# Design review: an antibody Fv against an Imm33 domain protein

The target is the immunity protein Imm33 domain-containing protein from Eubacteriales.

Target sequence: MNNFGFVLATKMLVDGKRKVRYMYHEETDNPQDSGWRFFCGDEDDEYVNNPDNIAIYDINTILDIDKSILPYLDSATGTAFEREDENSTFIVSPDFNPDGEEG

Starting design, numbered sequentially along each chain: VH: EVQLVESGGGLVQPGGSLRLSCAASGFTFTSSSIHWVRQAPGKGLEWVASILPKSQSTSYADSVKGRFTISADTSKNTAYLQMNSLRAEDTAVYYCARIKFRKYRFDFYLDYWGQGTLVTVSS VL: DIQMTQSPSSLSASVGDRVTITCRASQSVGSRLAWYQQKPGKAPKLLIYSARTLYSGVPSRFSGSRSGTDFTLTISSLQPEDFATYYCQQHKLIRSGYTFGQGTKVEIK

All structures and binding changes here are computational predictions, and none has been confirmed by measurement.

Candidate 1 makes VH F101Q + VL S31G + VL R95N in the starting design, the first running best. VH Phe101, in CDR-H3, packs against target Asp45, Glu46 and Asn49, while VL Ser31 only grazes target Asp29 and VL Arg95 grazes target Pro51 and Asp52. In silico, affinity declines sharply relative to the running best. No reliable pose emerges, so there are no new contacts to inspect. Losing the aromatic ring is a plausible cause, but the changes cannot be separated.

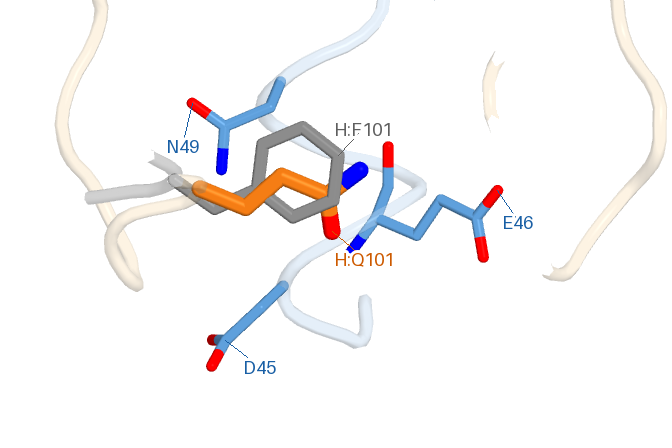
VH F101Q beside target Asp45, Glu46 and Asn49, with the old side chain in gray, the new one in orange and target residues in blue. Dashes in these pictures mark polar contacts in a single prediction; the discussion ignores those that don't recur across predictions.

Candidate 2 makes VH L52K, replacing a CDR-H2 leucine that rests on target Glu46 and Asn50. With L52K, predicted binding comes out far weaker than for the running best. The complex cannot be modelled with confidence. A lysine might seem a natural partner for a glutamate, but this site may need compact nonpolar packing more than a charge that is costly to bury.

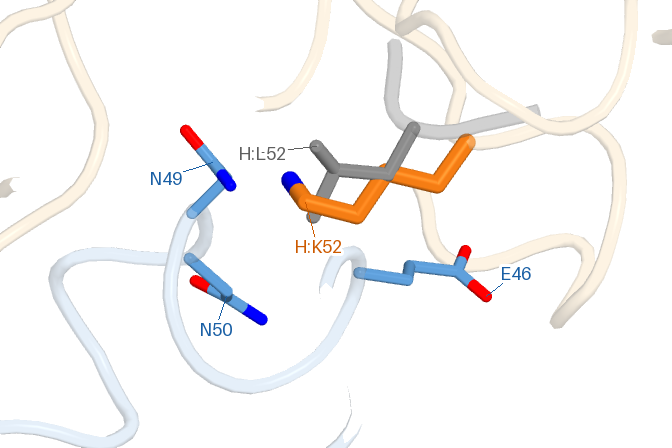
VH L52K with target Glu46, Asn49 and Asn50.

Candidate 3 makes VL R32Y in CDR-L1. The arginine forms a salt bridge with target Glu26 but also lies close to the like charge of target Arg37. Applied to the running best, R32Y is predicted to favor binding, and it is carried forward. VL Tyr32 packs on target Glu26 and hydrogen-bonds to both Glu26 and Arg37. Elsewhere, VH Phe108 gains contact with target Ile54, and VL Leu93 with target Phe6. The tyrosine probably suits this mixed-charge patch because its neutral hydroxyl can both donate and accept hydrogen bonds, without the arginine's repulsion.

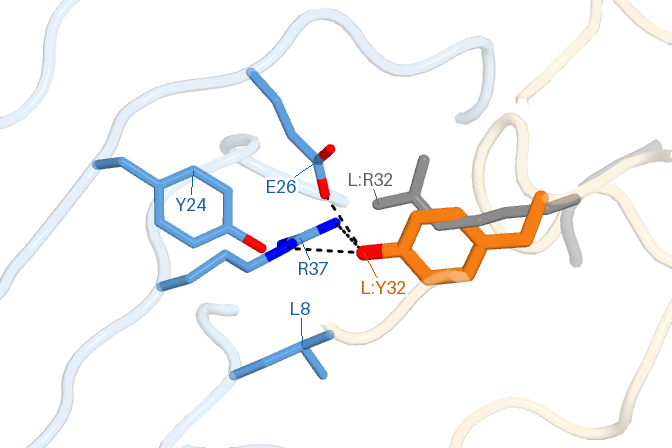
VL R32Y with target Leu8, Tyr24, Glu26 and Arg37.

Candidate 4 makes VH Y104F, removing the hydroxyl from a CDR-H3 tyrosine that packs on target Tyr22 and Phe39. In silico, the variant's affinity falls below that of the running best. The phenylalanine keeps the same partners, although VL Leu93 loses target Phe6 and VL Ile94 loses target Ala55. The local contacts do not explain the decline. A polar tip may matter here, even though the hydroxyl has no modelled hydrogen bond to the target.

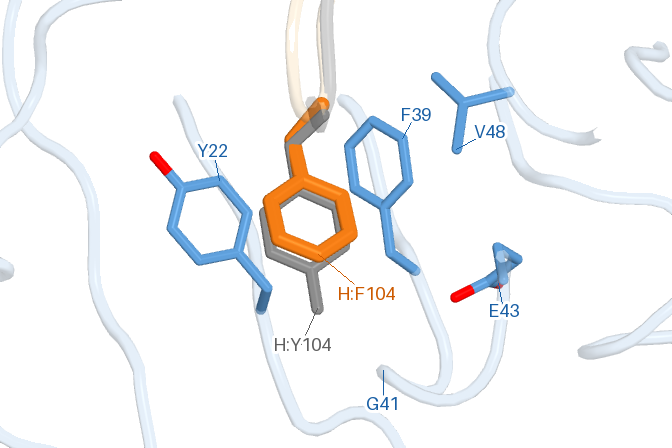
VH Y104F with target Tyr22, Phe39, Gly41, Glu43 and Val48.

Candidate 5 makes VL L93G, deleting a CDR-L3 side chain that packs on target Phe6, Leu8 and Ile56. With L93G, computed binding comes out about equal to the running best, which stays in place. The glycine only brushes target Pro51 and Ile54, while VL Tyr32 picks up target Leu8. That new packing may offset some of the loss, and the leucine appears dispensable despite its hydrophobic contacts.

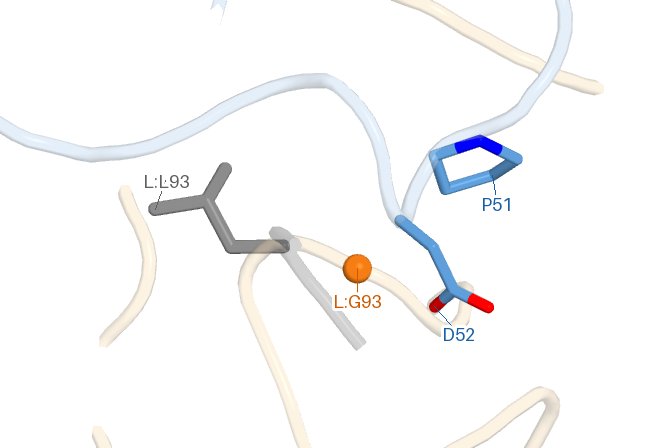
VL L93G near target Pro51 and Asp52, with the old binder laid onto the new pose.

Candidate 6 makes VH Y104I, putting a branched aliphatic side chain in place of the ring that lies against target Tyr22 and Phe39. Applied to the running best, Y104I disfavors binding in the model. The isoleucine keeps those partners, adds target Tyr24, Phe96 and Pro98, and hydrogen-bonds to Tyr24 through its backbone. VH Lys100 also gains a salt bridge with target Glu101. However, VH Arg105 loses target Tyr24, VL Ser28 loses its bond to target Asn30, and VL Leu93 loses target Phe6. The added contacts may not repay this rearrangement, and isoleucine, like phenylalanine, lacks a polar end.

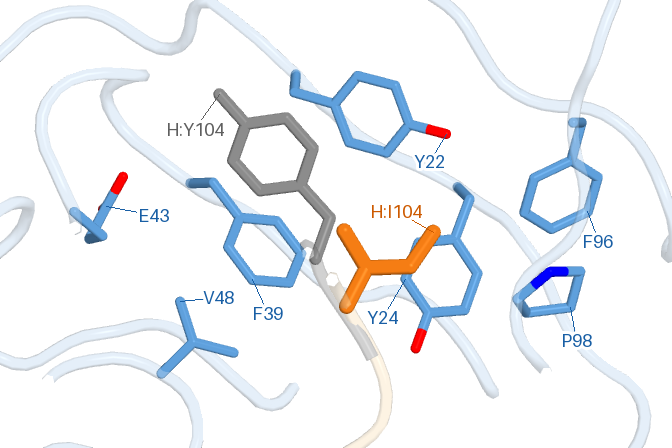
VH Y104I with target Tyr22, Tyr24, Phe39, Phe96 and Pro98.

Candidate 7 makes VH P53L at a CDR-H2 proline that has only marginal contact with target Glu46. In silico, affinity is on par with the running best, and the change is not kept. The leucine is just as peripheral, so its extra bulk probably has nothing to press against. VH Lys54 stops packing on target Glu46 and VL Leu93 on target Phe6, at no evident cost.

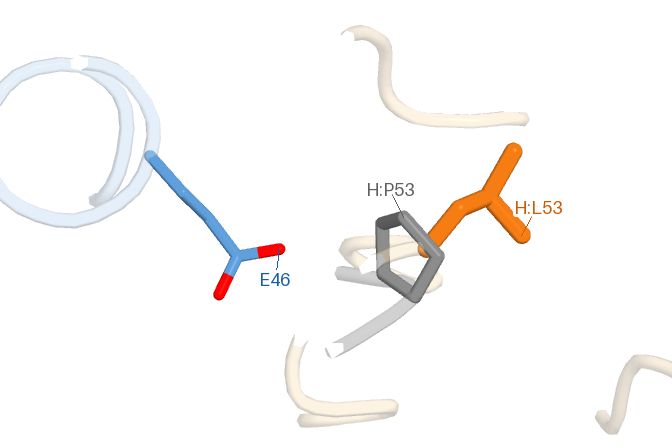
VH P53L beside target Glu46.

Candidate 8 makes VH S55V + VH S57T + VH F108M. In CDR-H2, Ser55 hydrogen-bonds to target Glu46 through its backbone and side chain, and Ser57 skims target Asn50. In CDR-H3, Phe108 packs on target Asn49, Pro51 and Ile54. With these changes, predicted binding comes out much weaker than for the running best. There is no trustworthy pose. Valine cannot replace the serine's hydroxyl, and methionine lacks the flat face of the ring, so either could contribute, but neither is isolated.

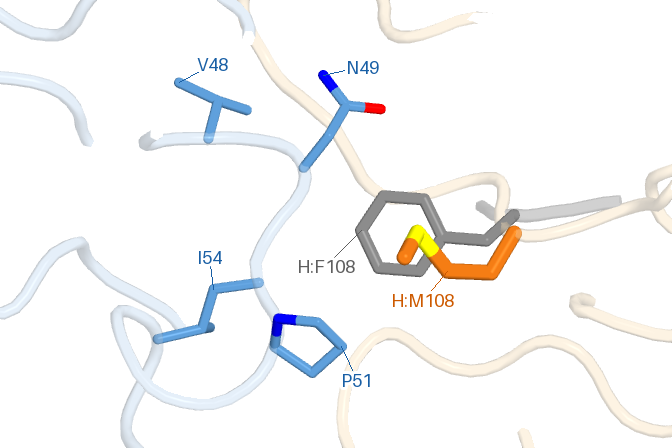
VH F108M with target Val48, Asn49, Pro51 and Ile54, the variant laid onto the earlier design's pose.

Candidate 9 makes VH S55T + VH R102N + VH F108Y. Ser55 bonds to target Glu46, the backbone of Arg102 in CDR-H3 bonds to target Asn49, and Phe108 covers target Asn49, Pro51 and Ile54. Applied to the running best, the set is predicted to disfavor binding strongly. Again the model finds no dependable pose. Threonine and tyrosine are conservative replacements, but their extra atoms may crowd snug sites, and the asparagine removes a positive charge near an acidic surface. The individual effects are unknown.

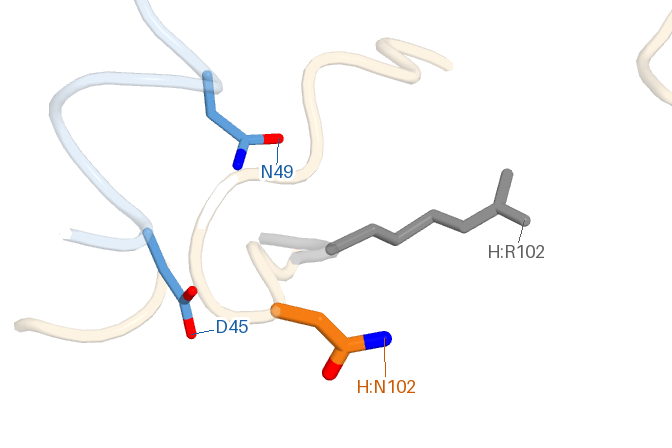
VH R102N with target Asp45 and Asn49, the variant laid onto the earlier design's pose.

Candidate 10 makes VH F101L + VH R102K + VL Y32W. VH Phe101 packs on target Asp45, Glu46 and Asn49, the VH Arg102 backbone bonds to Asn49, and VL Tyr32 bridges target Glu26 and Arg37. In silico, affinity drops far below the running best. The new VH residues keep their predecessors' contacts, but the tryptophan gives up Glu26 and Arg37 and packs on target Leu8 instead. VH Leu52, Arg105 and Phe108 each lose some packing, while VH Lys54 gains a salt bridge with target Asp45. The missing tyrosine hydroxyl is the most visible suspect, though the VH changes may share the blame.

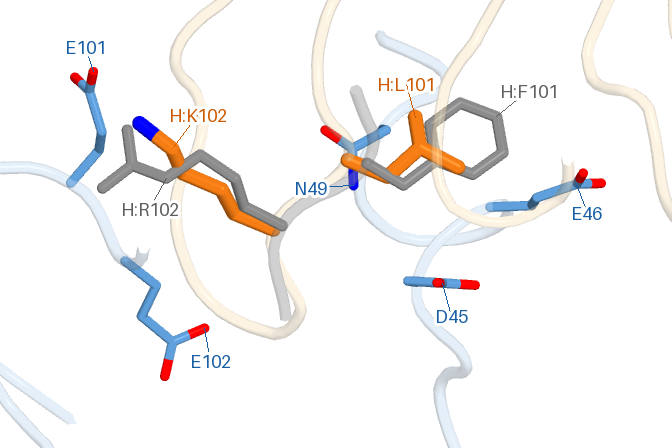
VH F101L + VH R102K with target Asp45, Glu46, Asn49, Glu101 and Glu102.

Candidate 11 makes VH Y104F + VL G30N + VL R52Y. VH Tyr104 lies on target Tyr22 and Phe39, VL Gly30 in CDR-L1 grazes target Asn30, and VL Arg52 in CDR-L2 forms a salt bridge with target Glu27. With this combination, modelled binding comes out weaker than for the running best. The phenylalanine adds target Gly41, and the asparagine packs on target Thr28 and bonds through its backbone to target Asp29. The new VL tyrosine hardly reaches Glu27. Since Y104F is predicted to weaken binding alone, the cost of losing the salt bridge is uncertain.

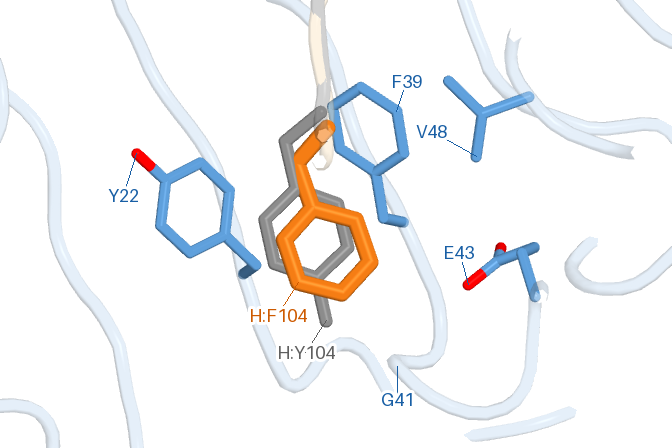
VH Y104F with target Tyr22, Phe39, Gly41, Glu43 and Val48.

Candidate 12 makes VH L52N + VH K103L + VH Y104L. Leu52 packs on target Glu46 and Asn50, Lys103 lightly touches target Asp45, and Tyr104 packs on target Tyr22 and Phe39. Applied to the running best, these changes heavily disfavor predicted binding. No credible pose is obtained. The result fits the earlier losses from a polar residue at VH 52 and nonpolar ones at VH 104, but does not show which change dominates.

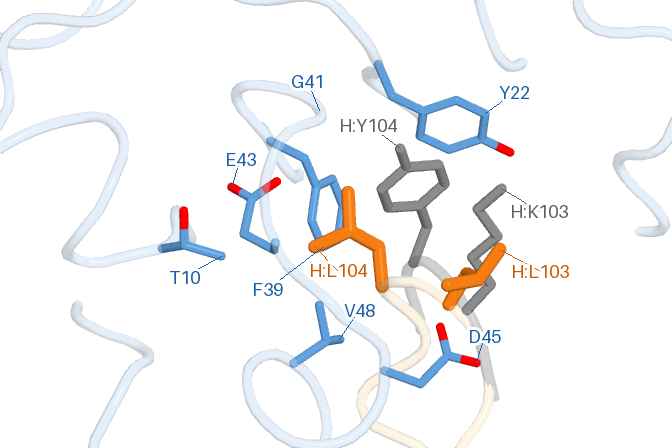
VH Y104L + VH K103L with target Tyr22, Phe39, Asp45 and Val48, the variant laid onto the earlier design's pose.

Candidate 13 makes VH S57Y + VL G30A + VL L93I. VH Ser57 and VL Gly30 make only glancing contact with target Asn50 and Asn30, respectively, while VL Leu93 packs on target Phe6, Leu8 and Ile56. In silico, affinity improves over the running best, and all three changes are carried forward. VH Tyr57 packs on target Asn50 and Asp52 and hydrogen-bonds to Asp52. VL Ala30 grazes target Asp33, and VL Ile93 retains only target Ile56. VL Tyr32 gains target Leu8 and VH Arg105 gains target Phe96, while VH Phe106 loses target Val48. Either the added contacts or a better-settled VL could account for the gain, and this candidate cannot distinguish them.

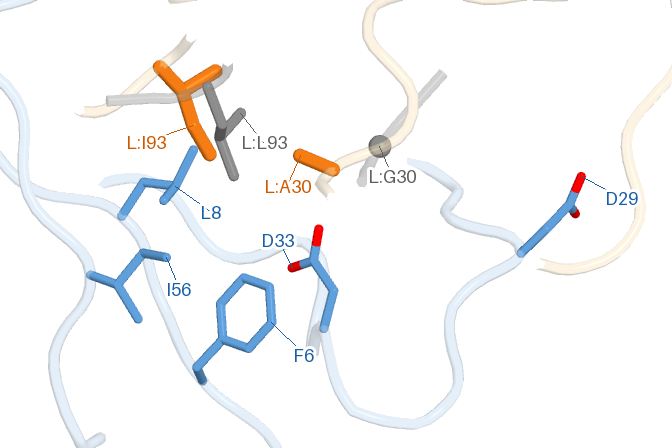
VL L93I + VL G30A with target Phe6, Leu8, Asp29, Asp33 and Ile56.

Candidate 14 makes VH Y104R, replacing the tyrosine on target Tyr22 and Phe39 with a long, charged side chain. With Y104R, predicted binding comes out about equal to the running best, so the tyrosine stays. The arginine keeps Tyr22, loses Phe39 and forms a salt bridge with target Glu82. Elsewhere, VH Phe106 gains a backbone hydrogen bond to target Tyr24, while VL Arg52 loses a salt bridge with target Asp29 and VL Ile93 leaves target Ile56. Taken with the phenylalanine and isoleucine results, this suggests that the position needs a packing surface with a polar end, and not necessarily a ring.

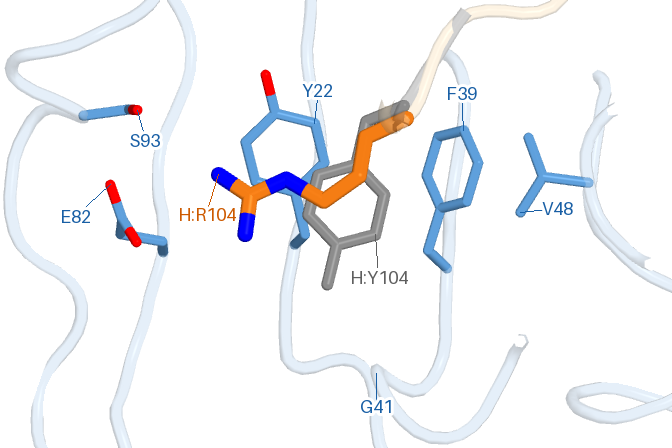
VH Y104R with target Tyr22, Phe39, Gly41 and Glu82.

Candidate 15 makes VH Y57S, reverting the tyrosine that packs on target Asn50 and Asp52 and hydrogen-bonds to Asp52. Applied to the running best, Y57S is computed to be binding-neutral, and the running best is unchanged. The serine merely skims Asn50. The tyrosine's contacts therefore seem to add little, and the gain in candidate 13 more likely comes from VL G30A, VL L93I or the two together.

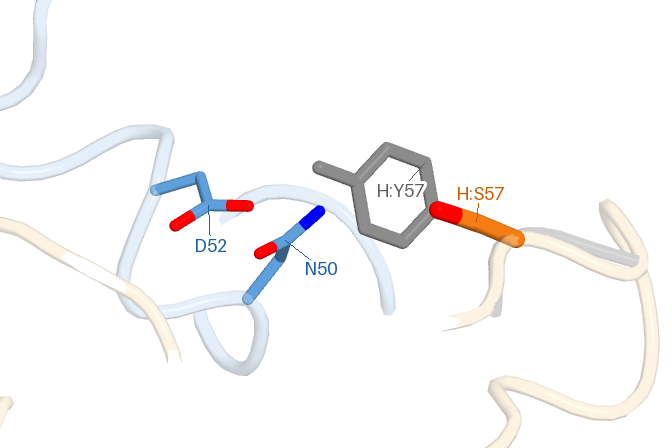
VH Y57S with target Asn50 and Asp52.

Candidate 16 makes VH K103R + VL V29I + VL S96K. VH Lys103 and VL Val29 sit at the fringe of target Val48 and Asn30, respectively. VL Ser96, in CDR-L3, hydrogen-bonds to target Asp52 through its backbone and side chain. In silico, affinity declines steeply relative to the running best. VH Arg103 gains a salt bridge with target Asp45 and a backbone bond to target Glu102, but VL Lys96 scarcely touches Asp52 and VL Ile29 makes only slight contacts. VL Ser28 also loses target Asn30, and VL Ile93 loses target Ile56. The VL losses plausibly outweigh the new salt bridge, though no change is tested alone.

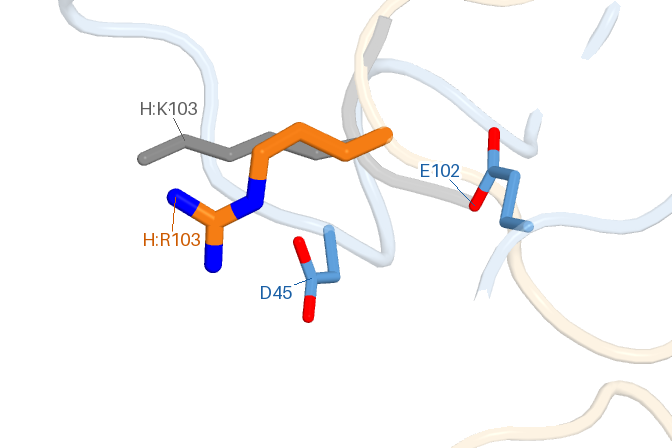
VH K103R with target Asp45 and Glu102.

The best design overall is candidate 13, which carries VH S57Y + VL G30A + VL R32Y + VL L93I relative to the start. It is predicted to bind far better than the starting design, with moderate confidence in the modelled interface.

Final design: VH: EVQLVESGGGLVQPGGSLRLSCAASGFTFTSSSIHWVRQAPGKGLEWVASILPKSQYTSYADSVKGRFTISADTSKNTAYLQMNSLRAEDTAVYYCARIKFRKYRFDFYLDYWGQGTLVTVSS VL: DIQMTQSPSSLSASVGDRVTITCRASQSVASYLAWYQQKPGKAPKLLIYSARTLYSGVPSRFSGSRSGTDFTLTISSLQPEDFATYYCQQHKIIRSGYTFGQGTKVEIK

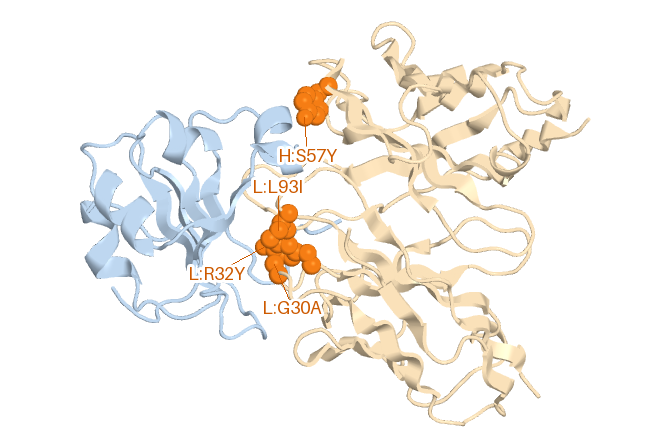
The final complex, with the target in pale blue, the binder in pale orange and side chains that differ from the start as orange spheres.

The predictions favor an interface centered on CDR-H3. VH Phe106 packs on target Leu8, Ala9, Thr10, Arg37, Phe39 and Ile54, and VH Arg105 on target Tyr24 and Phe96, although neither position is varied here. VH 104 prefers a large side chain with a polar end against target Tyr22, with tyrosine and arginine about equal. Around target Asp45 to Pro51, the predictions favor keeping the nonpolar VH Leu52, Phe101 and Phe108 and the small hydroxyl of VH Ser55. Of these, only Leu52 is tested alone.

On VL, the clearest preference is for a neutral hydrogen-bonding tyrosine at position 32, between target Glu26 and Arg37. The predictions also favor Ala30 and Ile93 as a pair and, more tentatively, keeping Arg52 near target Glu27 and Asp29 and Ser96 on target Asp52. VH 53, VH 57 and VL 93 tolerate the large changes in size tried there. The predictions argue against lysine at VH 52, a purely nonpolar residue at VH 104 and a positive charge beside target Arg37. Although the target is acidic, an added salt bridge or a broader set of contacts does not by itself improve predicted binding.